# Minibinder variants against a sigma factor 70 region 4 protein

The target is the RNA polymerase sigma factor 70 region 4 type 2 domain-containing protein from Thermomonosporaceae.

Target sequence: MGKNTGSFAPGLPGERMRPAVVARAFQTLPSVHREILTETVFRERSVNEAAASLGVPVDVVKVRVYHALRALSTALDAPRPTA

Starting minibinder: MTLKEKVEKAISKLEKLLADARSKGKTKKARLAQALLNSTKSVRDGGYSPEVTRYFLIAVKALIYYIQNFDN

Predicted complex (target, then binder):
């Protein structure tokens, strides 16, 4: 199975946002981005708690969250020709 | 909180986000919120493994936060 088997059926506005595509976008992020999003978004840790868990300063956590969010947004836009 | 409960919470948040974006004329945000809402409802209705559901929820929650706090 080289490509996704999810058919190229046309037409729904959510085509690029199929759950498997969104999940894959997350899975293909660099591990540092996956790690910070898992801590702060999935586990809902505060910035301070995430800093302690990851062993990094609070300011590093804030920067990593921003970059991880930007990377995820970019990954979801990448398959689409943009205007 | 269970995965099911997290999915329902994400739907509720996306509905609010969509309504807010539409009211402010933010067309790109509204389109993204609508697409995420449709996808999250598809996950709610089933057919996805727990692993896919978990990764999807992390991504969706992150994107909701991004839309709320940053223009994209």

All structures and binding outcomes described here are computed predictions, not measurements.

Round 1. D71M is predicted to be favorable for binding. Neither aspartate nor methionine holds a steady contact with the target from this position in the binder's C-terminal loop, so the contacts do not explain the gain. The replacement is carried forward.

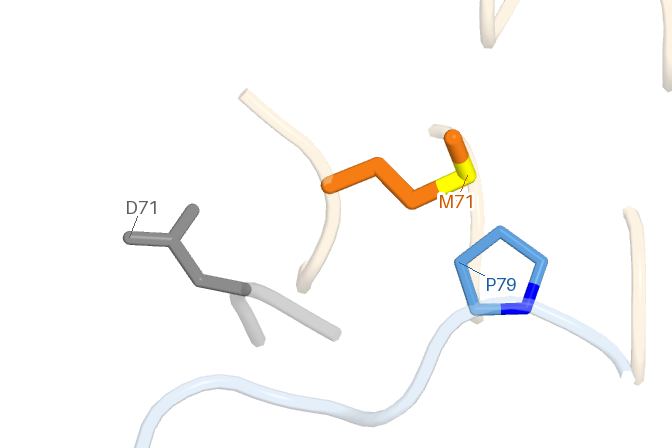
D71M is shown with the old side chain in gray, the new one in orange and target P79 in blue. Dashes in these pictures mark polar contacts in a single prediction; a bond that most other predictions lack is treated as absent in the text.

Round 2. After S42Q, the modelled interface is plausibly as stable as that of the best design so far. Serine on binder helix 2 only grazes target P19, while the longer glutamine rests against it, and binder S39 gains packing with target M17. The added contact brings no clear advantage, and S42 stays.

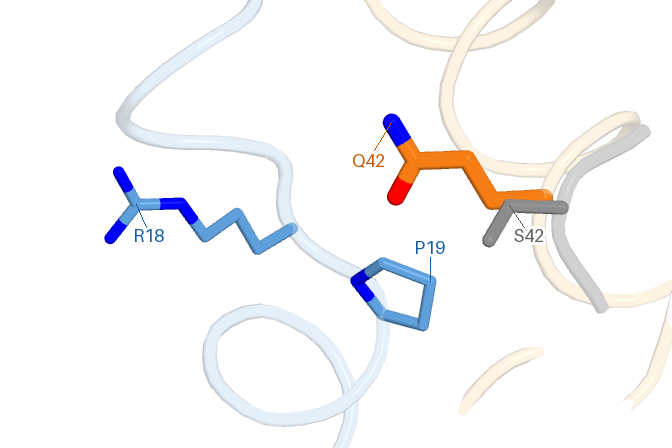
S42Q is shown beside target R18 and P19.

Round 3. F56L appears to impair predicted binding. Leucine on helix 3 meets target P19 and V22, as phenylalanine does, while packing against P19 shifts from binder S39 to S42. Both side chains are hydrophobic, so the branched shape of leucine may be a poorer fit here. F56 is retained.

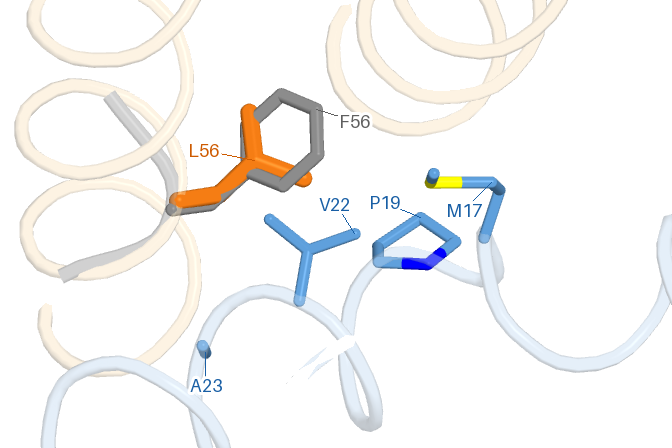
F56L is shown with target M17, P19, V22 and A23.

Round 4. F56W is expected to weaken binding greatly. Phenylalanine lies against target P19 and V22, but the tryptophan variant cannot be placed reliably on the target. The larger ring may not fit, though there are no new contacts to confirm this. The replacement is dropped.

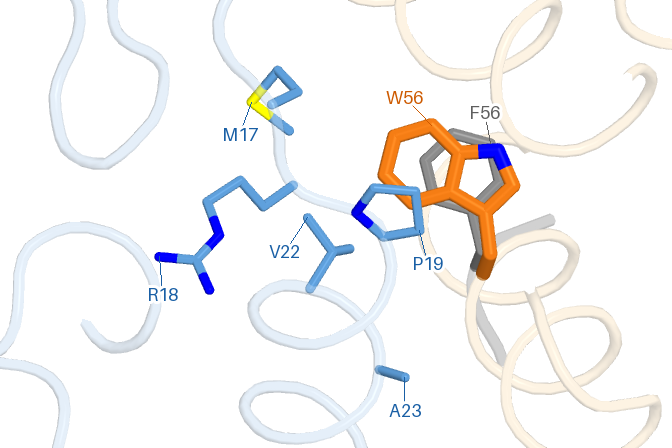
F56W is shown among target M17, R18, P19, V22 and A23.

Round 5. The computed affinity of the M71Y variant comes out about even with the best design so far. Like methionine, tyrosine finds no lasting partner on the target from this loop position. M71 stays.

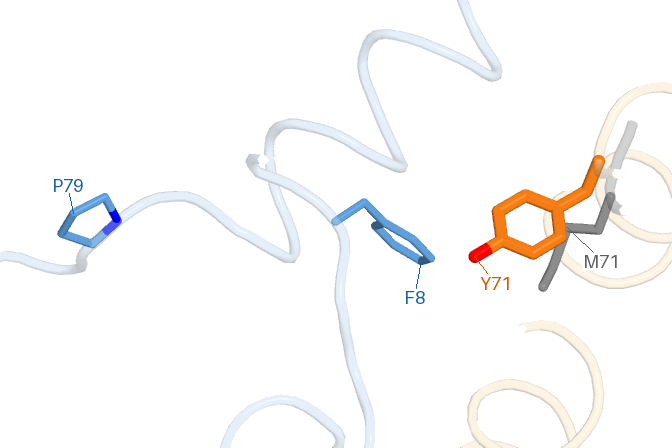
M71Y is shown with target F8 and P79.

Round 6. Here is what F70I does to this binder: it leaves predicted affinity essentially unchanged. Phenylalanine in the C-terminal loop touches target L69, and isoleucine touches both L69 and the target's Y66. An aliphatic side chain seems to serve this hydrophobic contact as well as a ring does. F70 is kept.

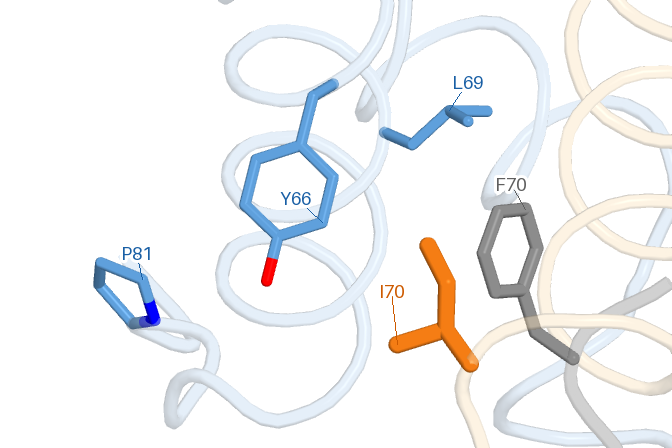
F70I is shown beside target Y66, L69 and P81.

Round 7. F56R is predicted to be strongly unfavorable for binding. In place of a complex with phenylalanine against target P19 and V22, the prediction gives no dependable binding arrangement. A long, charged side chain is probably hard to accommodate against these nonpolar residues. F56 remains.

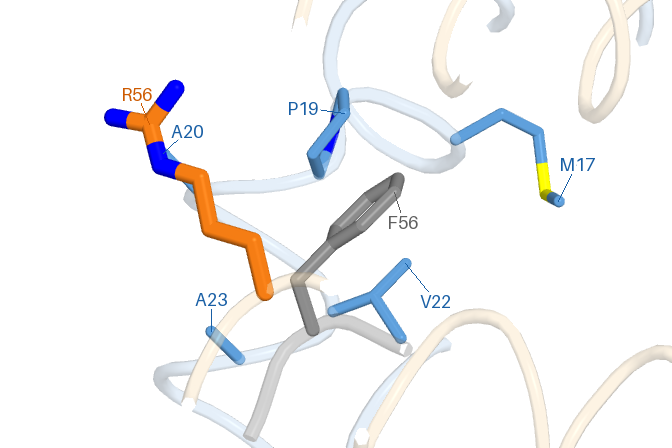
F56R is shown among target M17, P19, A20, V22 and A23.

Round 8. After L57V, the modelled interface is plausibly more stable. Leucine on helix 3 hardly reaches target F42, whereas valine settles against it. Since valine is the smaller residue, the benefit probably comes from how its compact, beta-branched shape meets the ring. V57 joins M71 in the best design so far.

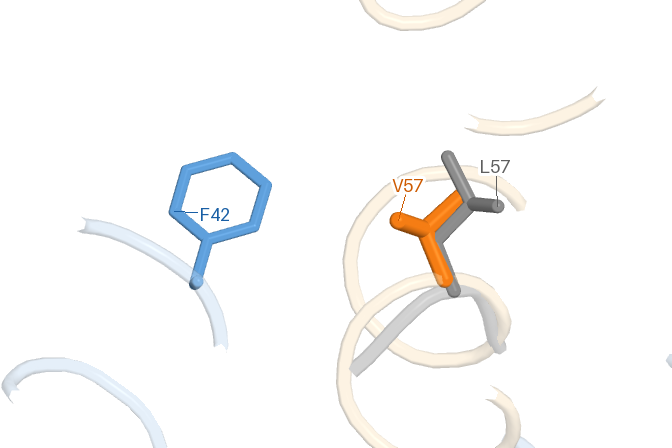
L57V is shown next to target F42.

Round 9. I58N appears to impair binding severely in the prediction. Isoleucine on helix 3 sits against target F26, L37 and F42; asparagine loses L37, and binder L3 and K6 on helix 1 lose their hold on F42. New packing by binder A59, K61 and Y65 does not compensate. A polar amide likely makes a poor filling for this hydrophobic patch, and I58 stays.

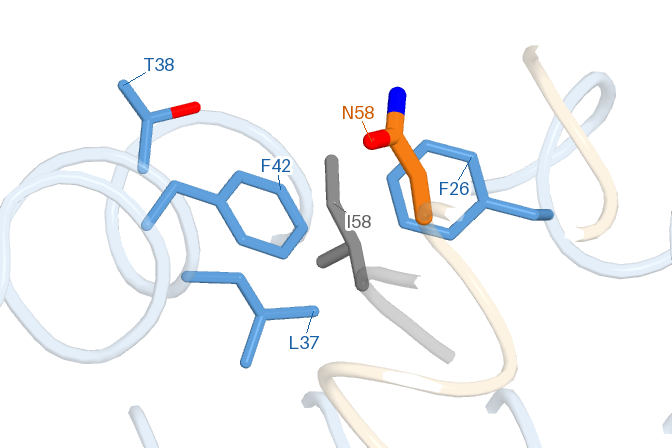
I58N is shown with target F26, L37, T38 and F42.

Round 10. I58W weakens predicted binding. Tryptophan keeps target F26 and F42 but also misses L37. Binder A59 gains target F26, yet L3 and K6 no longer lie against target F42, and binder K61 loses its hydrogen bond to the backbone of target V41. Taken with asparagine, this suggests that the site needs a matching shape as well as a nonpolar surface. I58 is retained.

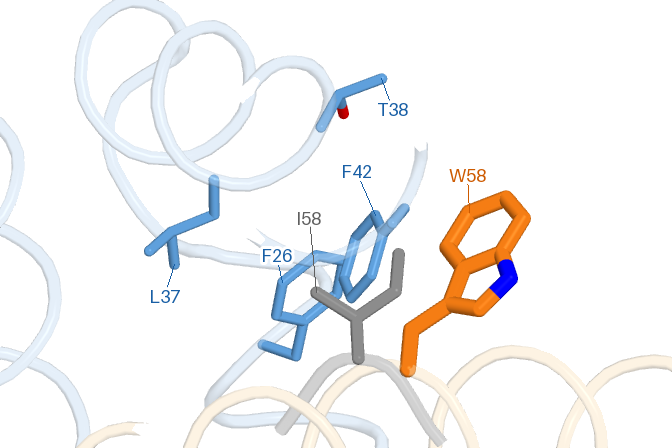
I58W is shown with target F26, L37, T38 and F42.

Round 11. Set against the best design so far, the Y48V variant comes out roughly level in computed affinity. From the loop between helices 2 and 3, valine contacts target P19 as tyrosine does, although binder S39 slips off that proline. The aromatic ring seems dispensable, but with nothing gained, Y48 stays.

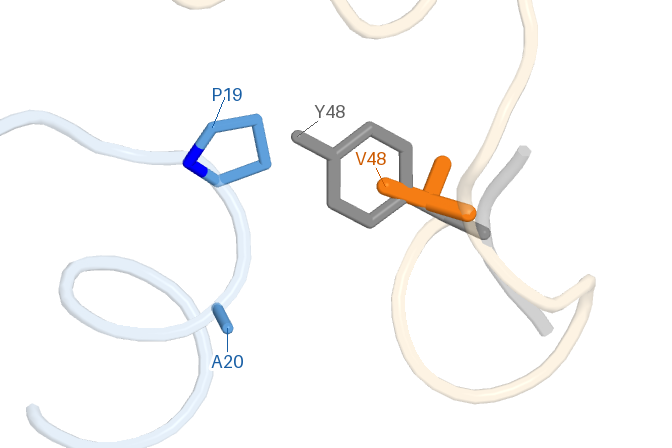
Y48V is shown beside target P19 and A20.

Round 12. The effect of Y66M on this binder is to raise predicted affinity. Tyrosine on helix 3 leans on target S73, while methionine lies against target L69; binder R54 also loses contact with target F42. A flexible nonpolar chain beside leucine is plausibly a better match than a ring beside serine. M66 is carried forward.

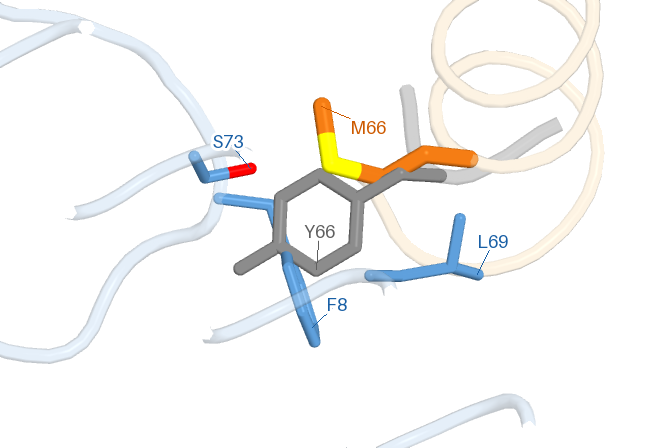
The binder's Y66M is shown with target F8, L69 and S73.

Round 13. S42E+Y55N is predicted to be favorable for binding. On helix 2, glutamate rests on target P19, which serine only brushes. On helix 3, asparagine keeps tyrosine's contacts with target A23 and F26 but gives up Q27, and binder A59 gains target L72. Neither replacement is tested alone, so the gain belongs to the pair, and both are kept.

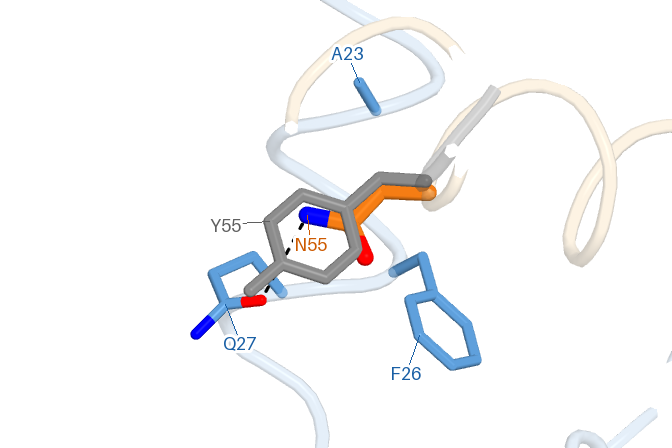
Y55N is shown with target A23, F26 and Q27.

Round 14. With Y48F, the computed interface is plausibly as stable as before. Both rings reach target P19 from the binder's loop, which suggests that the tyrosine hydroxyl adds little. The best design so far keeps Y48.

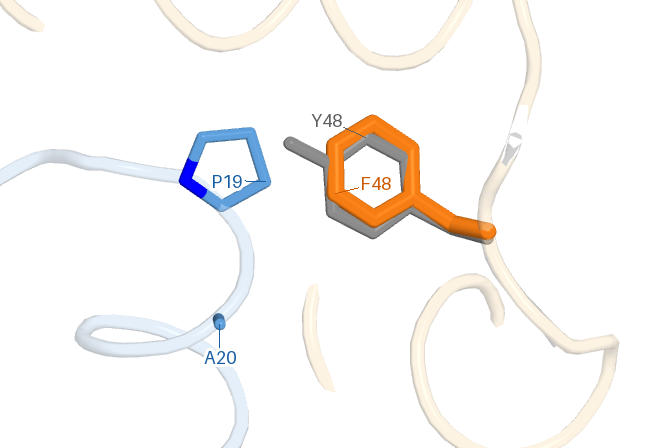
Y48F is shown beside target P19 and A20.

Round 15. L32S appears to impair modelled binding. Leucine on helix 2 makes only glancing contact with target M17 and P79, while serine forms a hydrogen bond to the backbone of target P13. Binder L63 and M71 pick up target L76 and L12, respectively, but binder A62 loses target V41, and M66 and F70 both lose target P81. These losses may outweigh the new contacts, and L32 stays.

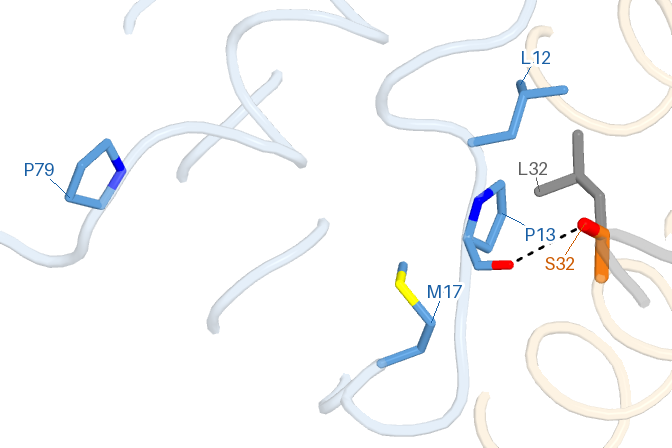
L32S is shown among target L12, P13, M17 and P79.

Round 16. V43I has no appreciable effect on predicted binding. Valine and isoleucine both sit against target P19 from helix 2, and the extra carbon finds no new partner. V43 is kept.

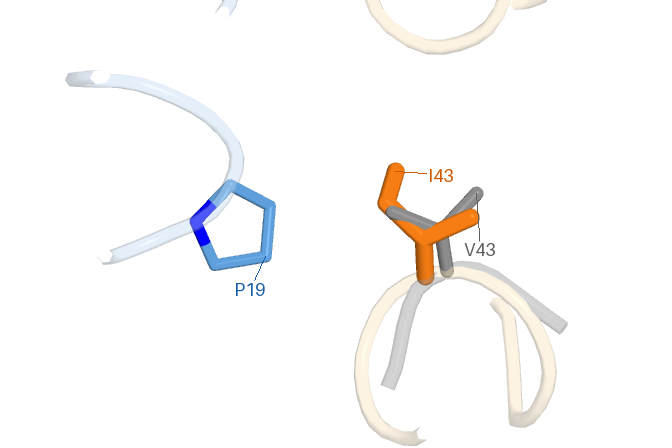
V43I is shown next to target P19.

Round 17. The expected affinity of the F56S variant comes out about even with the best design so far. Serine keeps target V22 and trades P19 for A23. Binder E42 gains packing and a salt bridge with target R18, while binder A35 loses target P13. The salt bridge may offset the missing ring, or a small residue may avoid the poor fit inferred for leucine, tryptophan and arginine, though those are tested in an earlier design. F56 stays.

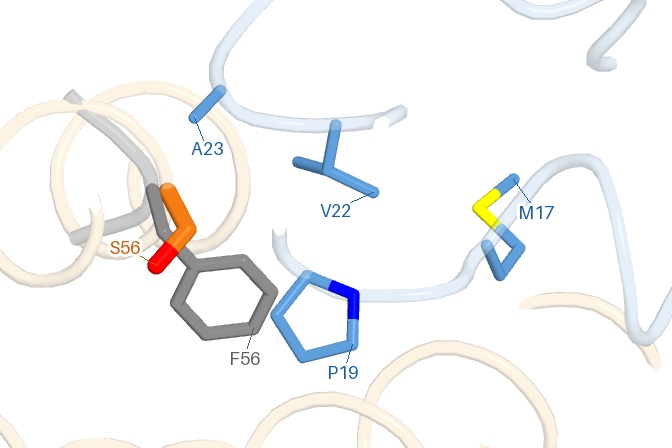
F56S is shown with target M17, P19, V22 and A23.

The best design overall is the one from round 13, carrying S42E+Y55N+L57V+Y66M+D71M. Its predicted binding is far better than that of the starting design, and its interface is modelled with confidence.

Final sequence: MTLKEKVEKAISKLEKLLADARSKGKTKKARLAQALLNSTKEVRDGGYSPEVTRNFVIAVKALIYMIQNFMN

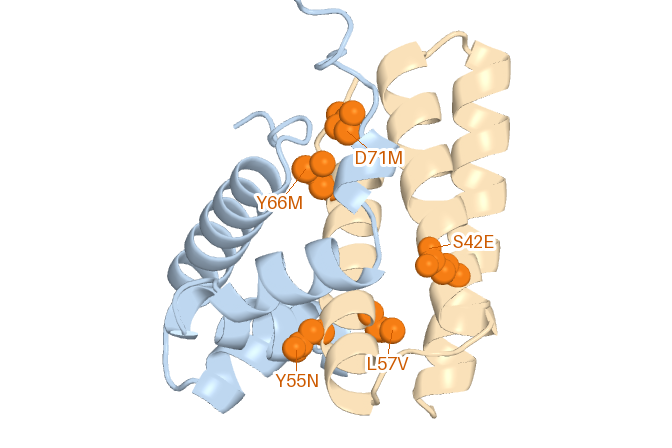
The whole final complex is shown with the target in pale blue, the binder in pale orange and the side chains that differ from the start as orange spheres.

The predictions favor a binder whose helix 3 lays well-fitted nonpolar side chains along the target's hydrophobic face. Against target F26, L37 and F42, binder position 58 does better with isoleucine than with a polar amide or a bulky ring. Valine is preferred to leucine at binder position 57, beside target F42, and methionine to tyrosine at 66, beside target L69. Around this core, binder K6 and K61 form hydrogen bonds to the target backbone at F42 and V41, and K61 pairs with target E44, although neither lysine is tested by replacement.

Target M17 and P19 form a second patch, covered mainly by helix 2 and the following loop. Here binder position 43 accepts valine or isoleucine, and 48 accepts tyrosine, phenylalanine or valine. Position 56 does best with phenylalanine or, in the final design, serine, and E42 and N55 are favored as a pair. In the binder's tail, position 70 takes phenylalanine or isoleucine, and 71 does better with methionine than aspartate, with tyrosine about equal to methionine. M71 touches target P79 in the final complex.

The predictions argue most strongly against tryptophan or arginine at binder position 56 and asparagine at 58, and also against leucine at 56, tryptophan at 58 and serine at 32. They appear to reward fit against the target's nonpolar patches more than an added contact or hydrogen bond alone.